# Fitting a nanobody loop to PqqD: V108, W105, G106 and their neighbours

PqqD, a small protein from Eubacteriales that takes part in making the redox cofactor PQQ, poses a mixed chemical problem. The site considered here combines a strand rich in lysine and other polar side chains with helices that show greasy residues between charged ones. A binder has to cover the grease without stranding the charges beside it.

Target, PqqD: MSTKVKNYLDFIPIKNENIAWVEDSFGIVTLEITRNTLFDVIAQKAFKVPQKSYVKLDRHGSFVWKCIDNNKSVYELSKDVKGHFANDAEPLIERLIEFITILESNRFVKFKKGGK

Starting binder, a nanobody: QVQLVESGGGVVQAGGSLRLSCAASGSTGPPIRMAWYRQAPGNVRRLVAAINSRTGTTNYEDSVRGRFTISRDNAENTVSLQMNSLKPEDTAIYYCNVQFKMPPWGGVIESWGQGTQVTVSS

Structure prediction before any mutation:
């Protein structure tokens, strides 16, 4: 396990409080994004027009999202995923890191700063 | 992150034509569904036309069937709406809607454009 992967596993994802989300009766999570892009700035010469996106997660993503409690590290989340999905999540560490990175890139989560 | 750029709106006389275009950029993968919705003043946003990006299957609101044609450029992630025989009732803000598959575990992303005004005068 490389030093970069080890450091990433210690990160603690924090849900962005401004992201609305809902869970359906099957446990599937949908996230809502409202974006202000560079294109939005150009359009604001006339009127402000919000752009919205929705992300419907699959079974694995929905489970991970619900497990994020703003205290568990990525490593601790990997234990939850392994415990729930067993081999159905493999290759687990790679997929989890990729998923959390996508969440962070889309501002669904951020990483907790050092300290308490 | 996905950006949708809409164009082609404007003011046209009844019986005229307009072509709306929406290009998707900044990508997580090819679209799985592309669609146009519209919202007239005082009304909810409603589906106008949709196209399945894989099969090419289309769906139209009854009031536009035979007048509007949705199409997709497979090479450029662009969806278009050709609007013929326009009526004052077609006056609305038209919104592009695109769905993408986001692996792993991310499921489906749905993104909306900012809207383009279409005004049909009598």

Residues are numbered sequentially along each chain. On the target, the strand segment runs from V49 to K56, the loop residues L57 and D58 follow, and the helices contribute L92, R95, L96, F99 and I102, among others. The starting binder has no pose on this surface that the model trusts. All structures and outcomes below are computed, and no experiment has yet tested any of them.

## V108→T

V108 sits in CDR3, the nanobody's longest variable loop. The V108→T variant is predicted to bind the target about as tightly as the running best, here the starting binder, which stays in place. Threonine keeps valine's approximate size and adds a hydroxyl. Neither version has a reliable pose, so no contact can explain the result.

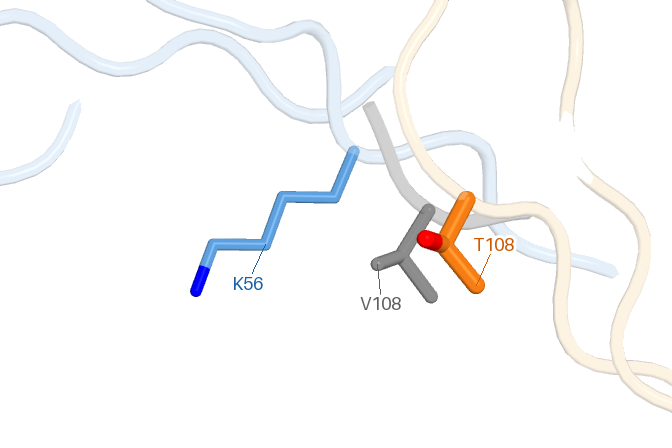
Close-up of V108→T near target residue K56, with the old side chain gray, the new one orange and the target blue. Only one of the repeated predictions is pictured each time, with dashes for its possible hydrogen bonds; a bond that most other predictions lack is treated as absent in the text.

## W105→H + G106→Y

This pair moves the aromatic group along CDR3: a smaller, more polar ring replaces W105, and a large one appears at G106, which had no side chain. Annotation for W105→H + G106→Y: predicted affinity-neutral, so the running best is unchanged. The placement remains uncertain before and after, and the result says little about either position.

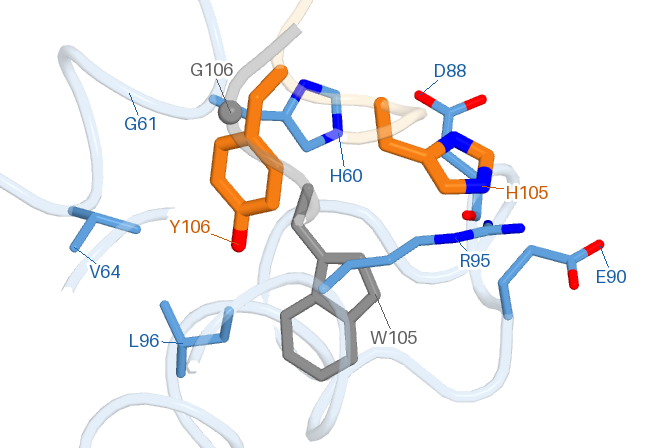
Close-up of W105→H and G106→Y, with target residues H60, G61, V64, D88, E90, R95 and L96 drawn.

## V108→L + E110→D

Both replacements are in CDR3. Leucine is longer than valine, while aspartate keeps glutamate's negative charge on a shorter side chain. Modelling suggests that, upon V108→L + E110→D, the binder retains its affinity for the target, and the running best stays. Again there is no dependable interface from which to draw a reason.

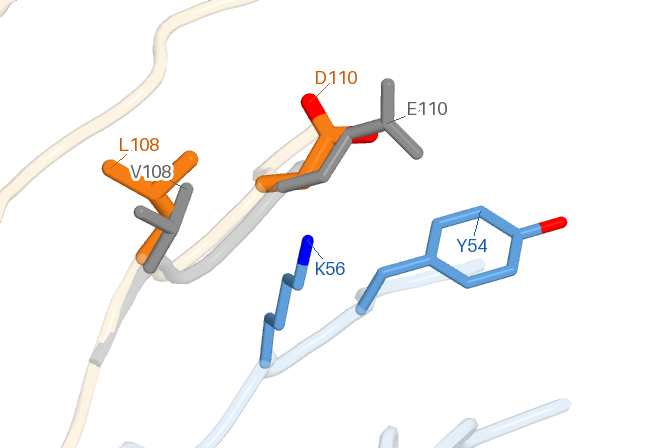
Close-up of V108→L and E110→D, with target residues Y54 and K56 drawn.

## S53→A + G106→A

S53 lies in CDR2 and loses its hydroxyl; G106, in CDR3, gains a single methyl group. The S53→A + G106→A variant is predicted to bind far more tightly than the running best and replaces it.

The model now settles on a definite pose. A106 packs against F99 and I102 of the target, while A53 makes no lasting contact. A small nonpolar side chain suits that greasy pair, which makes A106 the likelier contributor, but the two replacements are not separated here.

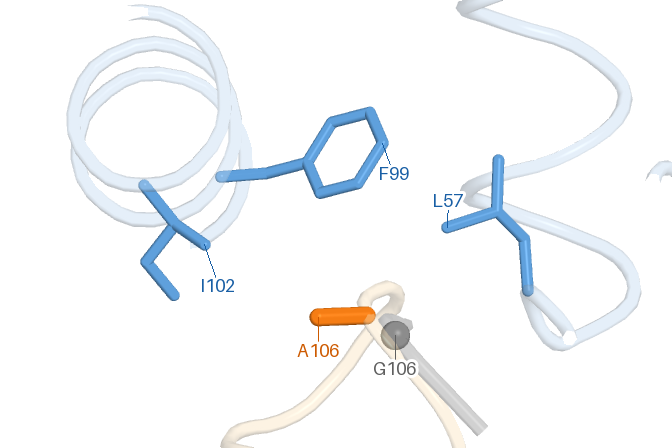
Close-up of G106→A, with target residues L57, F99 and I102 drawn.

## G107→K

G107 follows A106 in CDR3 and rests lightly against K56, L57 and D58 of the target. Annotation for G107→K: strongly affinity-reducing, by prediction. The running best is kept.

With lysine, the confident pose disappears. The likely problem is size: a long side chain now has to fit where glycine had none.

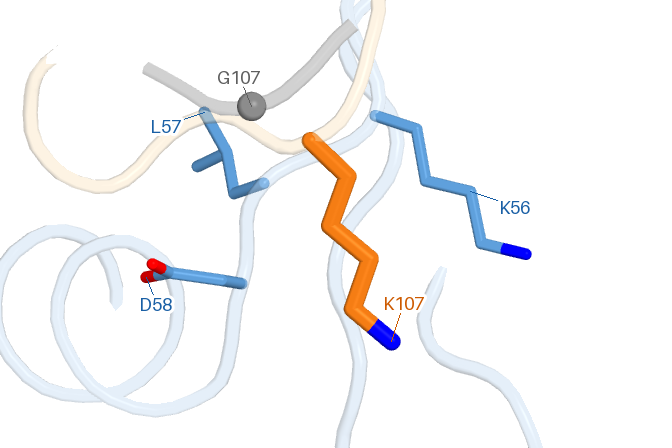
Close-up of G107→K, with target residues K56, L57 and D58 drawn.

## V108→L

This is V108→L alone, now on a binder with a defined pose. Modelling suggests that, upon this replacement, the binder loses much of its affinity for the target, so the running best stands.

Before the change, V108 pairs with the target's K56 through a backbone-to-backbone hydrogen bond. Leucine could in principle make the same bond, yet the trusted pose is lost. Its extra length may be hard to accommodate here.

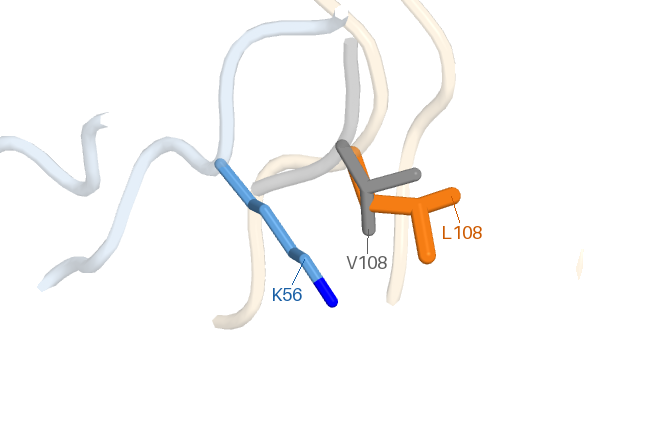
Close-up of V108→L, with target residue K56 drawn.

## A106→P

A106 packs on the target's F99 and I102. The A106→P variant is predicted to bind the target far less tightly than the running best, which is retained.

Proline is also nonpolar, so greasiness alone is not enough at this position. Its ring is bulkier than a methyl group and restricts the backbone, a plausible reason why the model no longer finds a convincing placement.

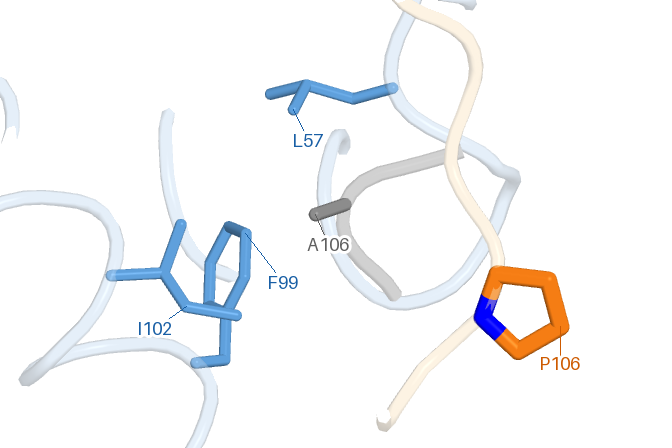
Close-up of A106→P, with target residues L57, F99 and I102 drawn.

## W105→M + G107→Y + S111→D

All three replacements fall in CDR3. Annotation for W105→M + G107→Y + S111→D: predicted to be severely affinity-reducing. The running best does not change.

Much is at stake. W105 packs across the target's H60, V64, V81, A89, R95, L96 and F99, and its backbone hydrogen-bonds to D58. G107 lies close to K56, L57 and D58, and S111 hydrogen-bonds to S53 of the target. None of this survives in a reliable pose. Methionine cannot replace tryptophan's broad aromatic face, which may contribute, but the loss cannot be divided among the three.

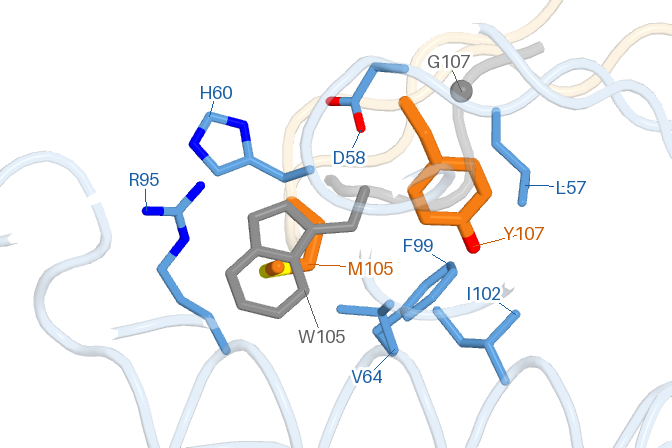
Close-up of W105→M and G107→Y, with target residues L57, D58, H60, V64, R95, F99 and I102 drawn.

## G107→A

Here glycine gains only a methyl group. Modelling suggests that, upon G107→A, the binder loses affinity for the target by a large margin, and the running best remains.

G107's light contacts with the target's K56, L57 and D58 give way to an uncertain placement. Since alanine is small and uncharged, neither great length nor charge is needed to cause harm. The model seems to favor having no side chain at all here.

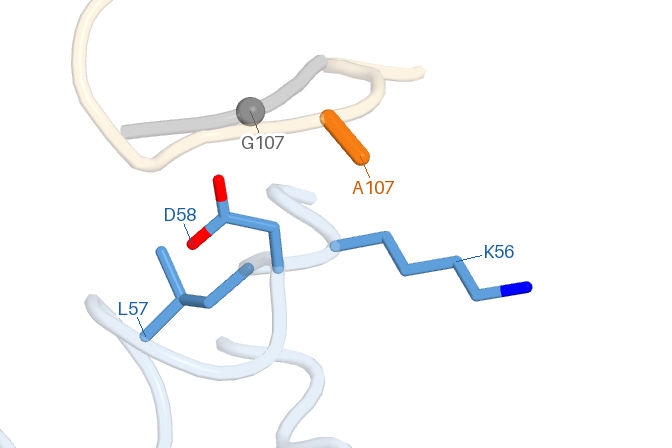
Close-up of G107→A, with target residues K56, L57 and D58 drawn.

## G107→S

Serine is small like alanine, but polar. The G107→S variant is predicted to bind the target far less tightly than the running best, so it is not carried forward.

This time some contacts can be read. S107 gains a backbone-to-backbone hydrogen bond with the target's K56, the binder's M102 packs on I102, and P104 packs on E98 and F99. In exchange, W105 loses its backbone hydrogen bond to the D58 side chain and its packing on V81 and A89. The new contacts apparently do not repay a less well-seated tryptophan.

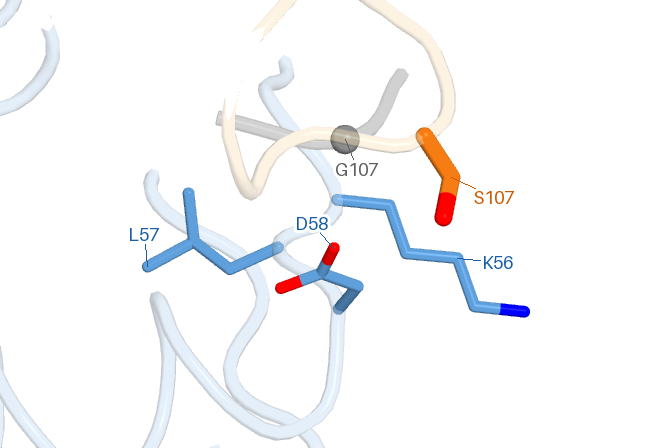
Close-up of G107→S, with target residues K56, L57 and D58 drawn.

## V108→T, on the newer background

The replacement first made on the starting binder is now made on the running best. Annotation for V108→T: affinity-enhancing, by prediction. This variant becomes the running best.

T108 keeps the backbone-to-backbone hydrogen bond with the target's K56 that V108 made. Threonine is close to valine in size, which may be why it is tolerated, but the unchanged contact does not explain the gain.

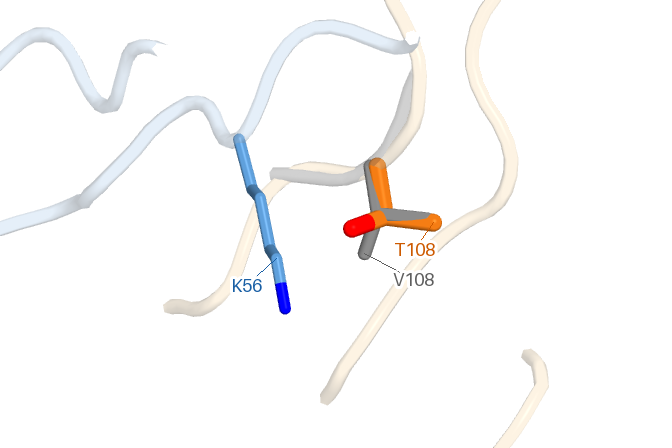
Close-up of V108→T on the newer background, with target residue K56 drawn.

## S111→A

S111, near the end of CDR3, hydrogen-bonds to S53 of the target. Modelling suggests that, upon S111→A, the binder loses affinity for the target, and the running best is kept.

Alanine has no hydroxyl, so the hydrogen bond goes, leaving only a light touch on K52 and S53. The binder's Q114 newly packs on Q51, but this does not appear to compensate for the lost polar contact.

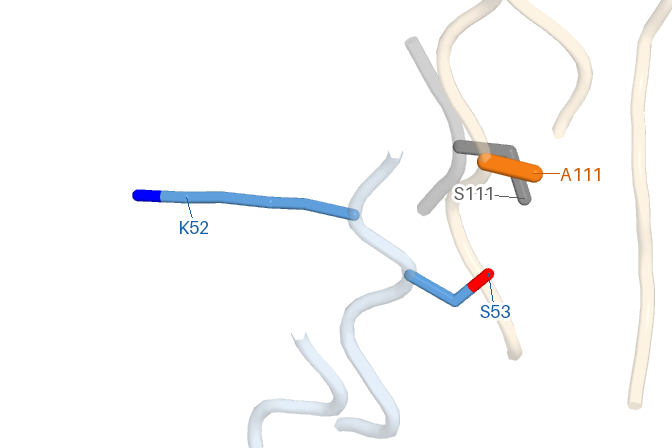
Close-up of S111→A, with target residues K52 and S53 drawn.

## G29→N + M102→L + I109→L

G29 is in CDR1; M102 and I109 are in CDR3. The G29→N + M102→L + I109→L variant is predicted to bind the target more tightly than the running best and takes its place.

The contacts shift in both directions. M102 only grazes the target's I102, whereas L102 packs on V55. I109 packs on S53 and V55, whereas L109 merely brushes S53, Y54 and V55. Position 29 makes no steady contact in either version. Leucine's nonpolar fit against V55 may help, but no variant isolates it.

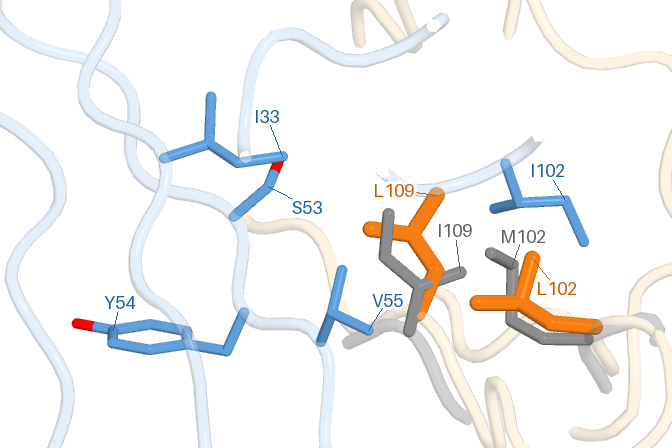
Close-up of M102→L and I109→L, with target residues I33, S53, Y54, V55 and I102 drawn.

## R54→G

R54, in CDR2, has a long, positively charged side chain that makes no lasting contact with the target. Annotation for R54→G: affinity-neutral, as predicted. The running best stays.

Removing the side chain takes away nothing that was engaged. The backbone hydrogen bond from the binder's W112 to the target's Q51 also disappears, without a clear predicted penalty.

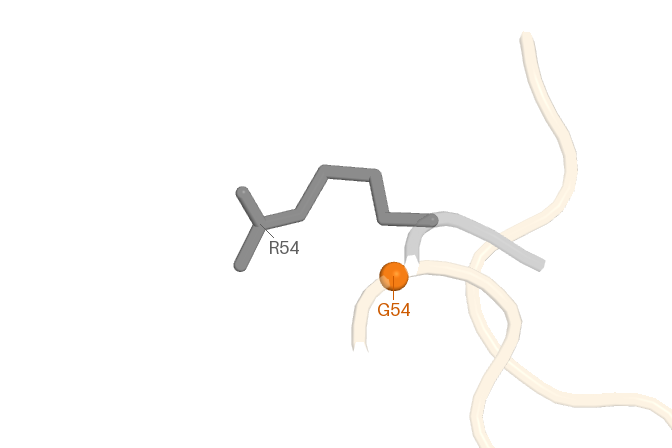
Close-up of R54→G, with no target residue close enough to be drawn.

## P103→L + A106→T + G107→D

These CDR3 replacements put a flexible nonpolar chain at P103, a larger and partly polar one at A106, and a negative charge at G107. Modelling suggests that, upon all three, the binder loses a great deal of affinity for the target. The running best is retained.

Beforehand, P103 packs on the target's I102, A106 on F99 and I102, and G107 sits lightly by K56, L57 and D58. Afterwards no placement is trustworthy. Added bulk at 106 and 107 may contribute, but the separate effects are unknown.

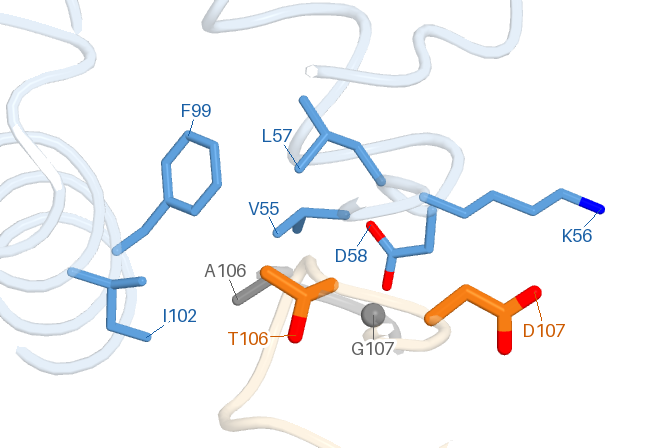
Close-up of A106→T and G107→D, with target residues V55, K56, L57, D58, F99 and I102 drawn.

## T57→A

T57, in CDR2, loses its hydroxyl and becomes nonpolar. The T57→A variant is predicted to bind the target about as tightly as the running best, which stays.

Neither side chain holds a steady contact with the target, consistent with the small effect. The W112 backbone hydrogen bond to Q51 is again absent, with no evident predicted cost.

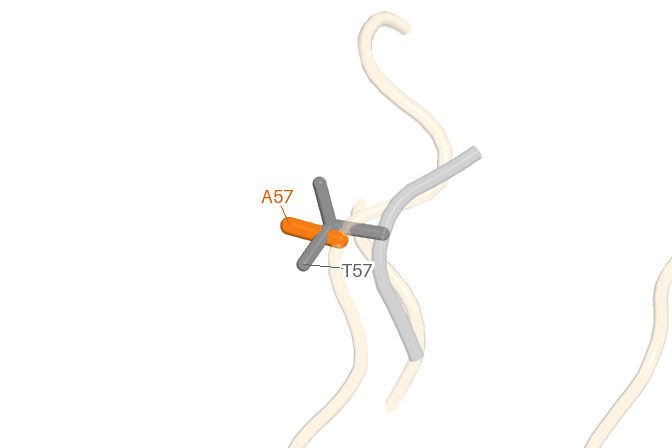
Close-up of T57→A, with no target residue close enough to be drawn.

## The overall best and what this target wants

The overall best is the variant that gained G29→N + M102→L + I109→L. It also carries S53→A, G106→A and V108→T, and is predicted to bind far more tightly than the starting binder.

Final binder: QVQLVESGGGVVQAGGSLRLSCAASGSTNPPIRMAWYRQAPGNVRRLVAAINARTGTTNYEDSVRGRFTISRDNAENTVSLQMNSLKPEDTAIYYCNVQFKLPPWAGTLESWGQGTQVTVSS

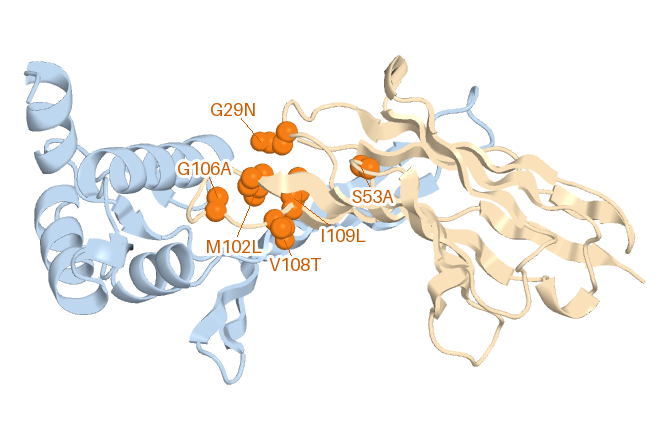
The whole final complex, with the target pale blue, the binder pale orange and the side chains that differ from the start shown as orange spheres.

The predictions favor a binder that reaches the greasy helical surface with CDR3 while pairing its backbone with the neighbouring strand and loop. W105 is the broadest contact, and a large aromatic side chain suits its setting. That preference rests mainly on the modelled contacts, because W105 was never replaced alone in a confident pose.

Position 106 favors a small nonpolar side chain against the target's F99 and I102. Alanine fits; proline fares far worse, and threonine appears only in a failed combination. Position 107 gives the firmest lesson: keep glycine. Alanine, serine and lysine each bring a large predicted loss on their own.

At 108, where the backbone pairs with the target's K56, threonine is favored over valine, and leucine is best avoided. At 111, serine's hydroxyl is worth keeping for its hydrogen bond to S53. Leucine at 102 and proline at 103 supply nonpolar contacts to V55 and I102 respectively, though neither has been tested alone.

Framework residues add support: Q1 hydrogen-bonds to and packs on the target's R35, W112 packs on Y54, and Q114 packs on V49. E110 pairs with Y54 through its backbone, so that contact does not itself call for a particular side chain. CDR2 looks more forgiving, since R54→G and T57→A change little. For this target, the predictions favor preserving the tightly fitted stretch from 105 to 108 and exploring more freely where the binder makes no lasting contact.